# Designing a nanobody against a Magnetococcus UPF0033 protein

The target, a UPF0033 domain-containing protein from Magnetococcus, or possibly one domain of it: MTTQFALDHITPDHSVDASNLLCPMPILKAESAMMEVKRGGVLEVRATDRGITKDLPAWSDVNGHQFLGFKEEGNLFIGLVRKG

The starting nanobody (VHH): QVQLVESGGGLVQAGGSLRLSCAASGIISLIAFRGWYRQAPGKERELVAGIFSRGGFPYYADSVKGRFTISRDNAKNTVYLQMNSLKPEDTAVYYCAAILWTENFPEYWGQGTQVTVSS

The site is mostly helical, spanning target residues from Met25 to Met35 and from Lys54 to Asn63, with Cys23 and Pro24 in an adjoining loop. Residues are numbered sequentially along each chain, without an antibody numbering scheme. All structures and outcomes here are model predictions, plausible but untested by experiment.

Each mutant is made from, and compared with, the best design so far, called the template. Changes always refer to the binder.

## The aromatic contacts of CDR1 and CDR2

What does F33Y, which adds a hydroxyl to a CDR1 ring, do to the starting design?

Result: It is expected to hurt. Binder Phe33 lies against target Pro24 and Leu28, whereas the mutant cannot be placed reliably. The hydroxyl may crowd this nonpolar patch or be buried without a partner.

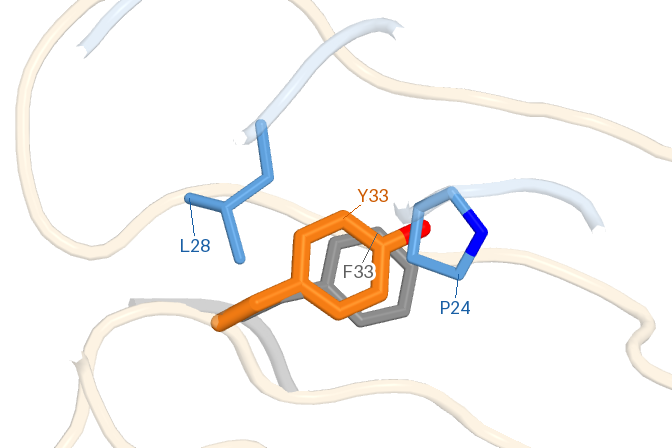
F33Y beside target Pro24 and Leu28, with the old side chain in gray, the new one in orange and target residues in blue. Here and below, any dashes link polar atoms that lie close in one sampled model; only those that persist from model to model count as bonds in the text.

How does Y59K fare in CDR2?

Result: No real difference is expected, so the template stays. Like the tyrosine, binder Lys59 touches target Cys23, and it adds a salt bridge to target Asp55. Meanwhile, binder Asp62 loses its bridge to target Lys54, which may offset the gain.

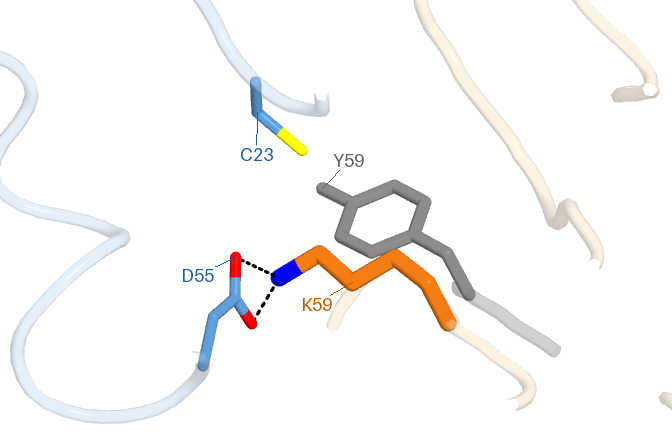
Y59K with target Cys23 and Asp55.

What happens when F33R/F57I/F105M alters all three CDRs?

Result: The combination is expected to hurt greatly. In the template, Phe33 covers target Pro24 and Leu28, Phe57 meets target Trp59 and Val62, and Phe105 grazes target Met25. The mutant has no dependable binding arrangement. Burying arginine's charge could be costly, but no single change can be blamed.

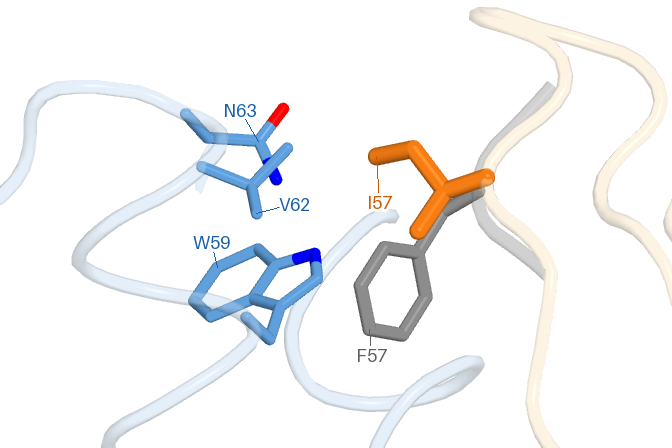
F57I near target Trp59, Val62 and Asn63, with the mutant laid onto the template's pose.

## Side chains of CDR3 and CDR1

What comes of placing a negative charge in CDR3 with N104D?

Result: The predicted effect is neutral. Binder Asn104 touches target Leu21 and hydrogen-bonds to target Lys29; aspartate touches target Met25 and forms a salt bridge with the same lysine. The stronger attraction may only repay the cost of drawing charges out of water.

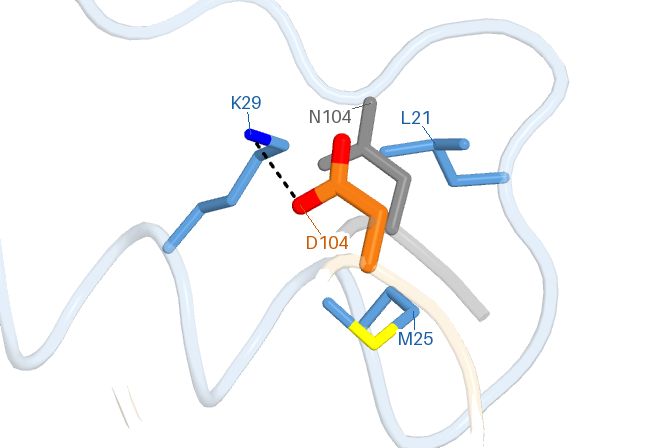
N104D with target Leu21, Met25 and Lys29.

And a positive charge in CDR3, with I99K?

Result: This is expected to hurt badly. Binder Ile99 nestles against target Pro24, Met25 and Leu28, and with lysine the model finds no convincing complex. Those nonpolar residues probably offer the charge no compensation for lost water.

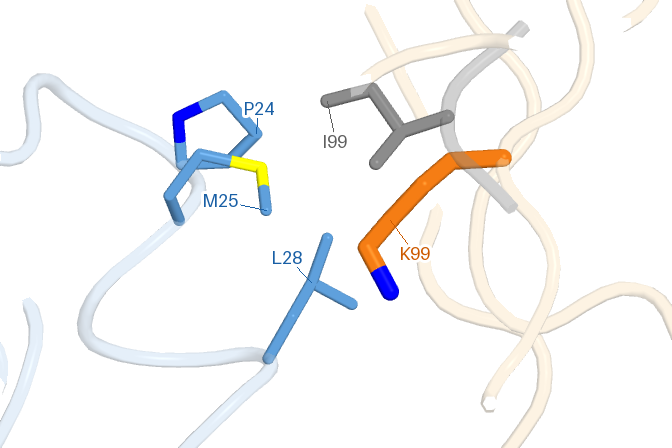
I99K with target Pro24, Met25 and Leu28.

How does the smaller, more polar side chain of I28T affect CDR1?

Result: The mutant is expected to perform much like the template. Neither residue at binder position 28 keeps steady contact with the target, which probably explains the tolerance. Binder Phe52 newly touches target Glu31, without evident benefit.

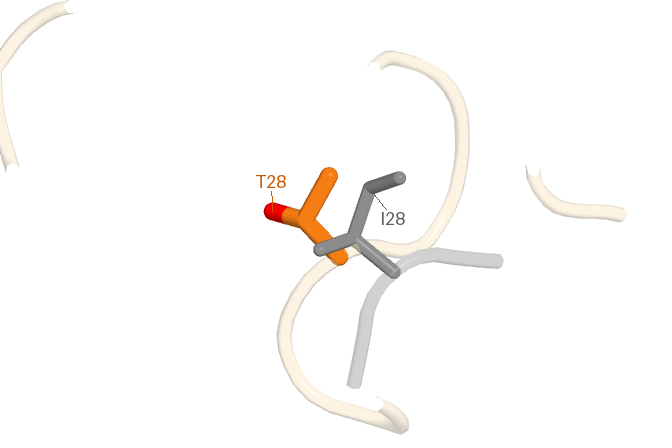
I28T, with no target residue close enough to draw.

## The CDR2 rings and the CDR3 flank

What follows when F57L replaces a CDR2 ring with a branched chain?

Result: The change is expected to hurt. Binder Phe57 rests on target Trp59 and Val62, while the leucine mutant's placement is uncertain. Leucine is also hydrophobic, so the ring's reach and flat shape seem to matter.

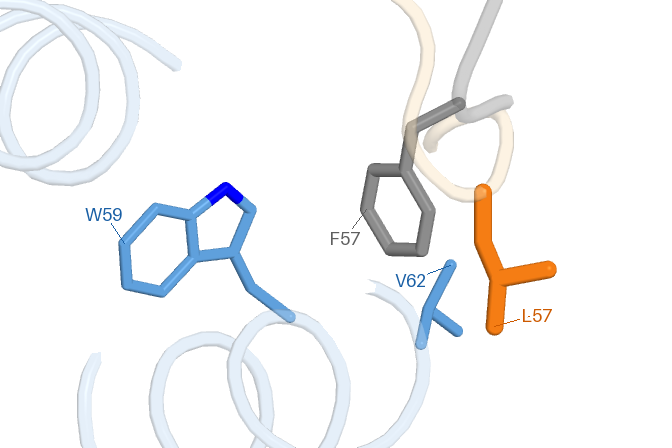
F57L near target Trp59 and Val62, with the mutant laid onto the template's pose.

What about enlarging another CDR2 ring with F52W?

Result: Tryptophan is expected to hurt severely. Binder Phe52 fits against target Pro24, Ile27 and Leu28, and the mutant yields no trustworthy pose. The double ring is probably too bulky for this space.

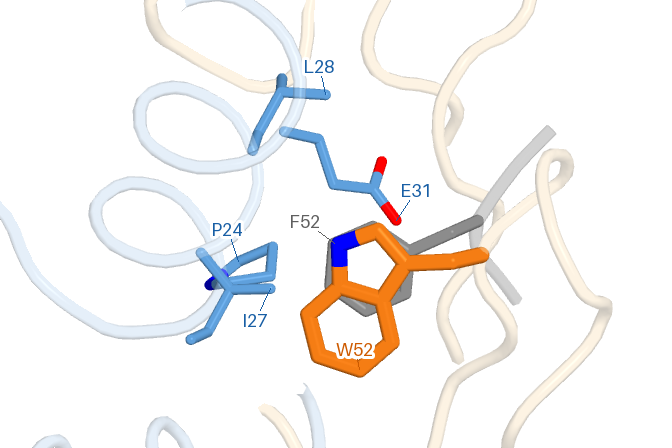
F52W with target Pro24, Ile27, Leu28 and Glu31.

How does E107W, at the end of CDR3, compare?

Result: It is expected to help, and the mutant becomes the template. Binder Glu107 has no steady target contact, and tryptophan only brushes target Pro24 and Met25. The benefit may be indirect: binder Phe105 now leans on target Met25 and Leu28, and binder Trp101 on target Glu31. The gain survives the loss of binder Asp62's salt bridge, Asn104's hydrogen bond and Ile99's contact with target Met25.

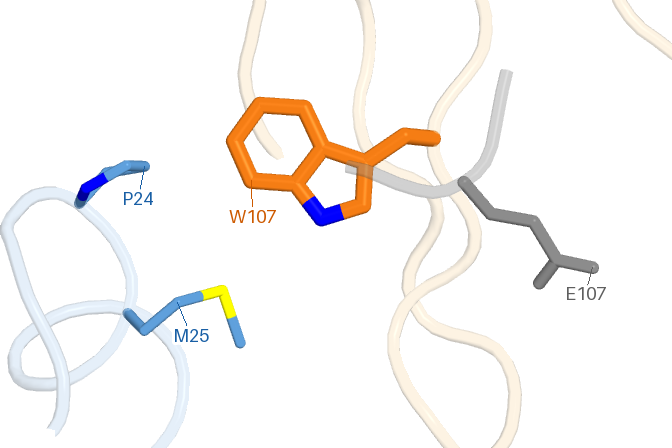
E107W with target Pro24 and Met25.

What does the polar change F57Q do in this template?

Result: It is expected to hurt a great deal. Binder Phe57 here covers target Ala58, Trp59 and Val62; with glutamine, no reliable complex emerges. A flexible amide seems a poor substitute for a ring on this nonpolar helix surface.

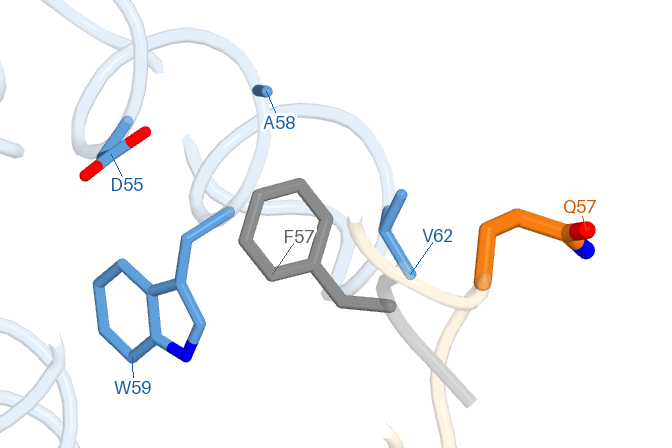
F57Q with target Asp55, Ala58, Trp59 and Val62.

What is the joint effect of F57Y/Y59M/W101R?

Result: Together the changes are expected to help, and all three enter the template. Binder Tyr57 keeps the phenylalanine's contacts and adds a hydrogen bond to target Asp55. Binder Met59 retains the tyrosine's contact with target Cys23 but gives up Asp55. In CDR3, Arg101 trades tryptophan's packing on target Glu31 and Ser32 for a salt bridge with Glu31. This mutant alone cannot apportion the credit.

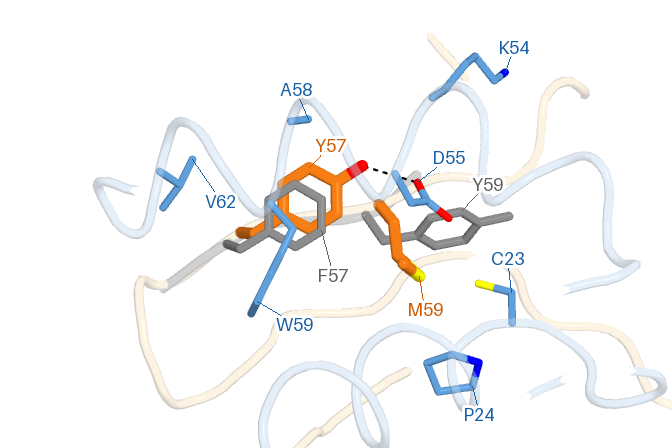
F57Y and Y59M with target residues including Cys23, Asp55, Ala58, Trp59 and Val62.

## Around target Pro24 and Asp55

What happens when F52L shrinks the ring beside target Ile27?

Result: The change is expected to hurt. Binder Leu52 still reaches target Ile27 and Leu28 but loses Pro24. Binder Met59 and Trp107 settle against that proline, and framework Tyr37 hydrogen-bonds to the backbone of target Cys23, apparently without making up the loss. Given F52W, phenylalanine seems to match the available space.

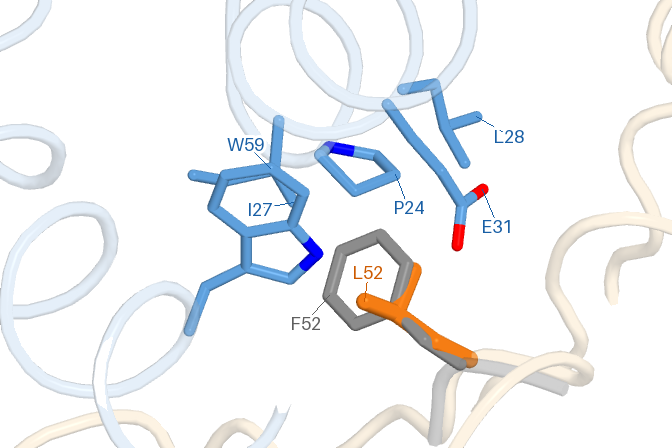
F52L with target Pro24, Ile27, Leu28, Glu31 and Trp59.

How does the template respond to F33D in CDR1?

Result: Aspartate is expected to hurt heavily. The model can no longer position the binder with confidence once Phe33 is gone from target Pro24 and Leu28. As with tyrosine, a polar group appears unwelcome here, and aspartate also sacrifices the ring.

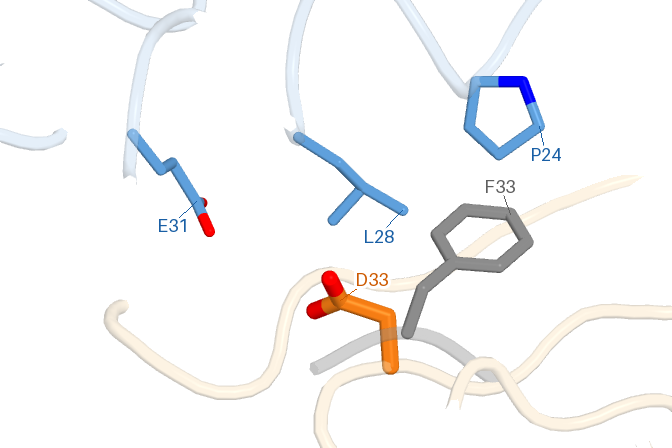
F33D near target Pro24, Leu28 and Glu31, with the mutant laid onto the template's pose.

What does removing a hydroxyl with Y57F do?

Result: Little change is expected, and the template keeps tyrosine. Binder Phe57 loses the hydrogen bond to target Asp55 but still covers Ala58, Trp59 and Val62, while binder Arg101 gains a hydrogen bond to target Ser32. The ring appears to matter more than its hydroxyl, so the triple mutant's gain probably owes more to Y59M, W101R or both.

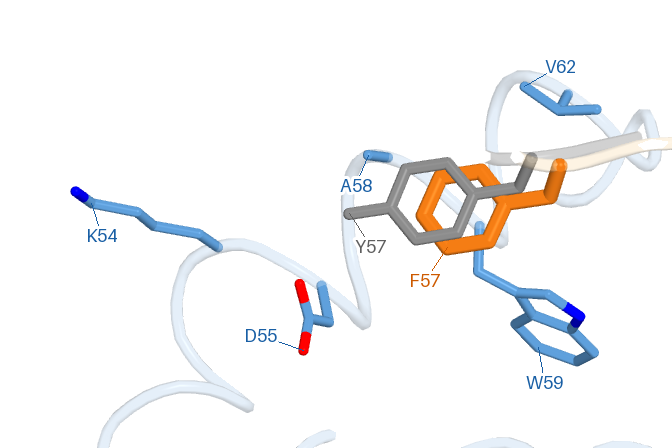
Y57F with target Lys54, Asp55, Ala58, Trp59 and Val62.

How does a larger hydrophobic residue fare in CDR3, with I99F?

Result: It is expected to hurt markedly. Binder Ile99 touches target Pro24 and Leu28, and phenylalanine keeps both while adding Met25. The contacts do not explain the decline, though the rigid ring might strain the surrounding packing.

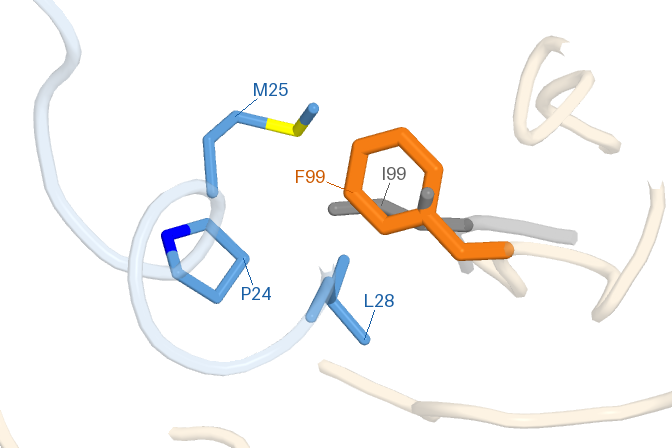
I99F with target Pro24, Met25 and Leu28.

## The base of CDR3 and the CDR2 strand

What is the effect of P106D in CDR3?

Result: This change is expected to help and is carried into the template. Neither proline nor aspartate holds a steady target contact, although binder Met59 now reaches target Pro24. The cause is unclear; replacing proline may let the loop settle differently.

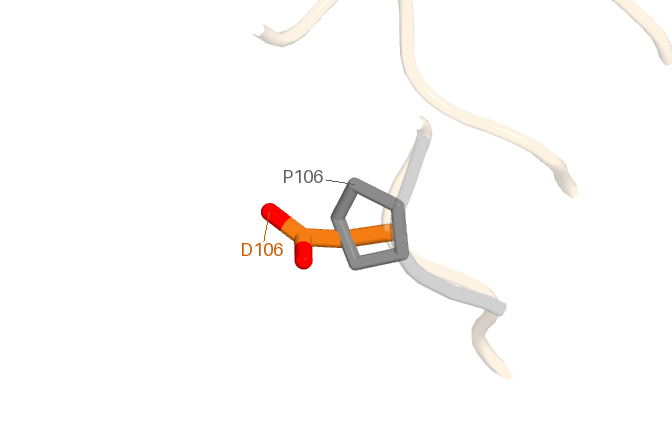
P106D, with no target residue close enough to draw.

Next door, what does W107M do?

Result: It is expected neither to help nor to hurt, so tryptophan stays. The light touch of binder Trp107 on target Pro24 and Met25 disappears with methionine. This suggests that the earlier benefit of E107W comes from removing glutamate or adding nonpolar character, rather than from the ring itself.

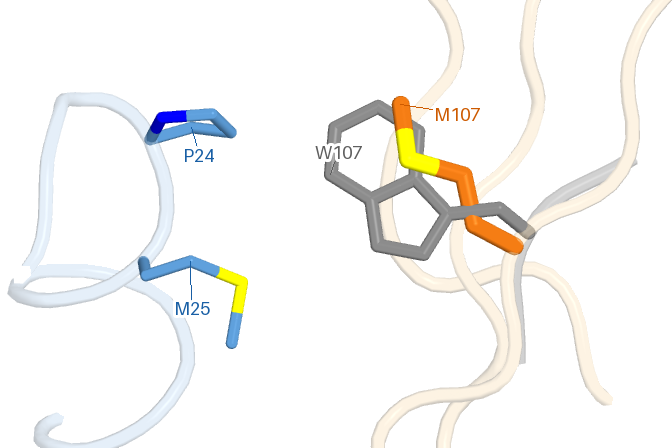
W107M with target Pro24 and Met25.

What follows from putting an acid in CDR2 with Y57D?

Result: The mutant is expected to be hurt substantially. Binder Tyr57 hydrogen-bonds to target Asp55 and covers Ala58, Trp59 and Val62, whereas aspartate only just reaches Val62. Lost packing and repulsion from Asp55 probably outweigh new contacts elsewhere, such as binder Ile99 on target Met25.

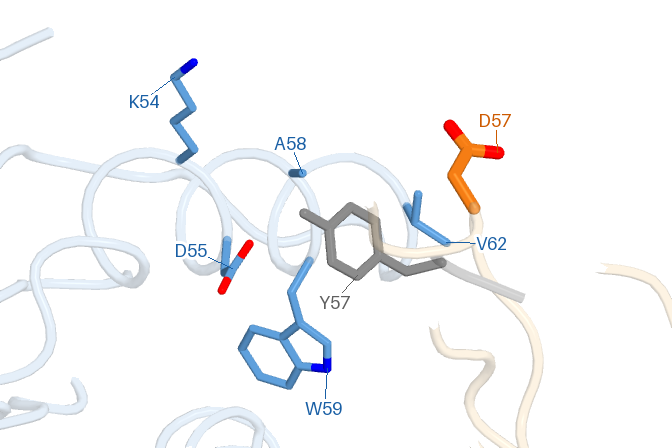
Y57D with target Lys54, Asp55, Ala58, Trp59 and Val62.

How does the shorter side chain of M59V compare?

Result: Valine is expected to help, and it joins the template. Binder Met59 touches target Cys23, Pro24 and Asp55, while valine keeps only Cys23, and binder Tyr57 slips off target Val62. The contacts do not account for the gain. A compact, beta-branched residue may steady the strand.

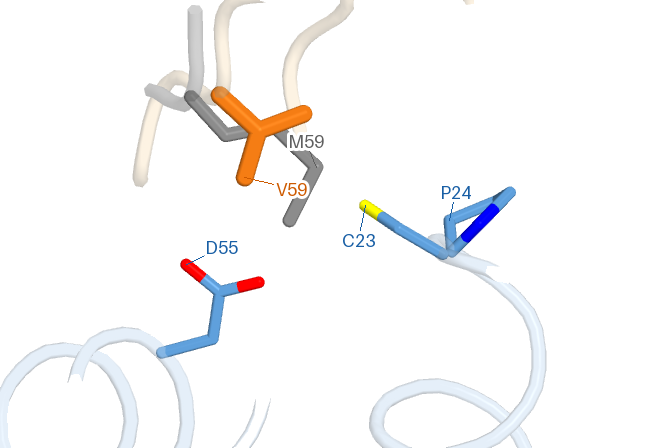
M59V with target Cys23, Pro24 and Asp55.

## The whole interface

The best design overall carries F57Y/Y59V/W101R/P106D/E107W. It is predicted to be far better than the start, and its interface is modelled with confidence.

Its sequence: QVQLVESGGGLVQAGGSLRLSCAASGIISLIAFRGWYRQAPGKERELVAGIFSRGGYPVYADSVKGRFTISRDNAKNTVYLQMNSLKPEDTAVYYCAAILRTENFDWYWGQGTQVTVSS

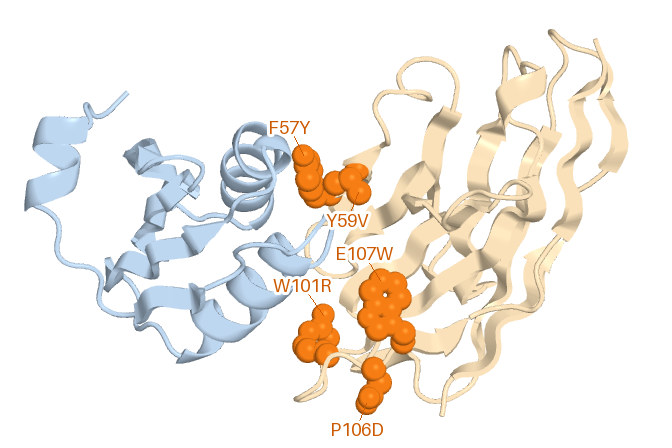
The final complex, with the target in pale blue, the binder in pale orange and side chains that differ from the start as orange spheres.

The predictions favor a closely fitted hydrophobic core on target Pro24, Ile27 and Leu28, supplied by binder Phe33, Phe52 and Ile99, with Phe105 alongside on target Met25 and Leu28. Binder position 57 needs an aromatic ring, phenylalanine or tyrosine, against the helix bearing target Ala58. Near target Cys23, compact valine is preferred at binder position 59.

At the rim, the favored design pairs binder Arg101 with target Glu31, though that change is never tested alone. Aspartate is preferred to proline at binder position 106, and tryptophan or methionine suits 107, probably through indirect effects.

The predictions argue against polar or charged groups in the core, larger rings at binder positions 52 and 99, and giving up the rings at 33, 52 or 57. An extra salt bridge or a wider spread of contacts does not by itself promise a better design.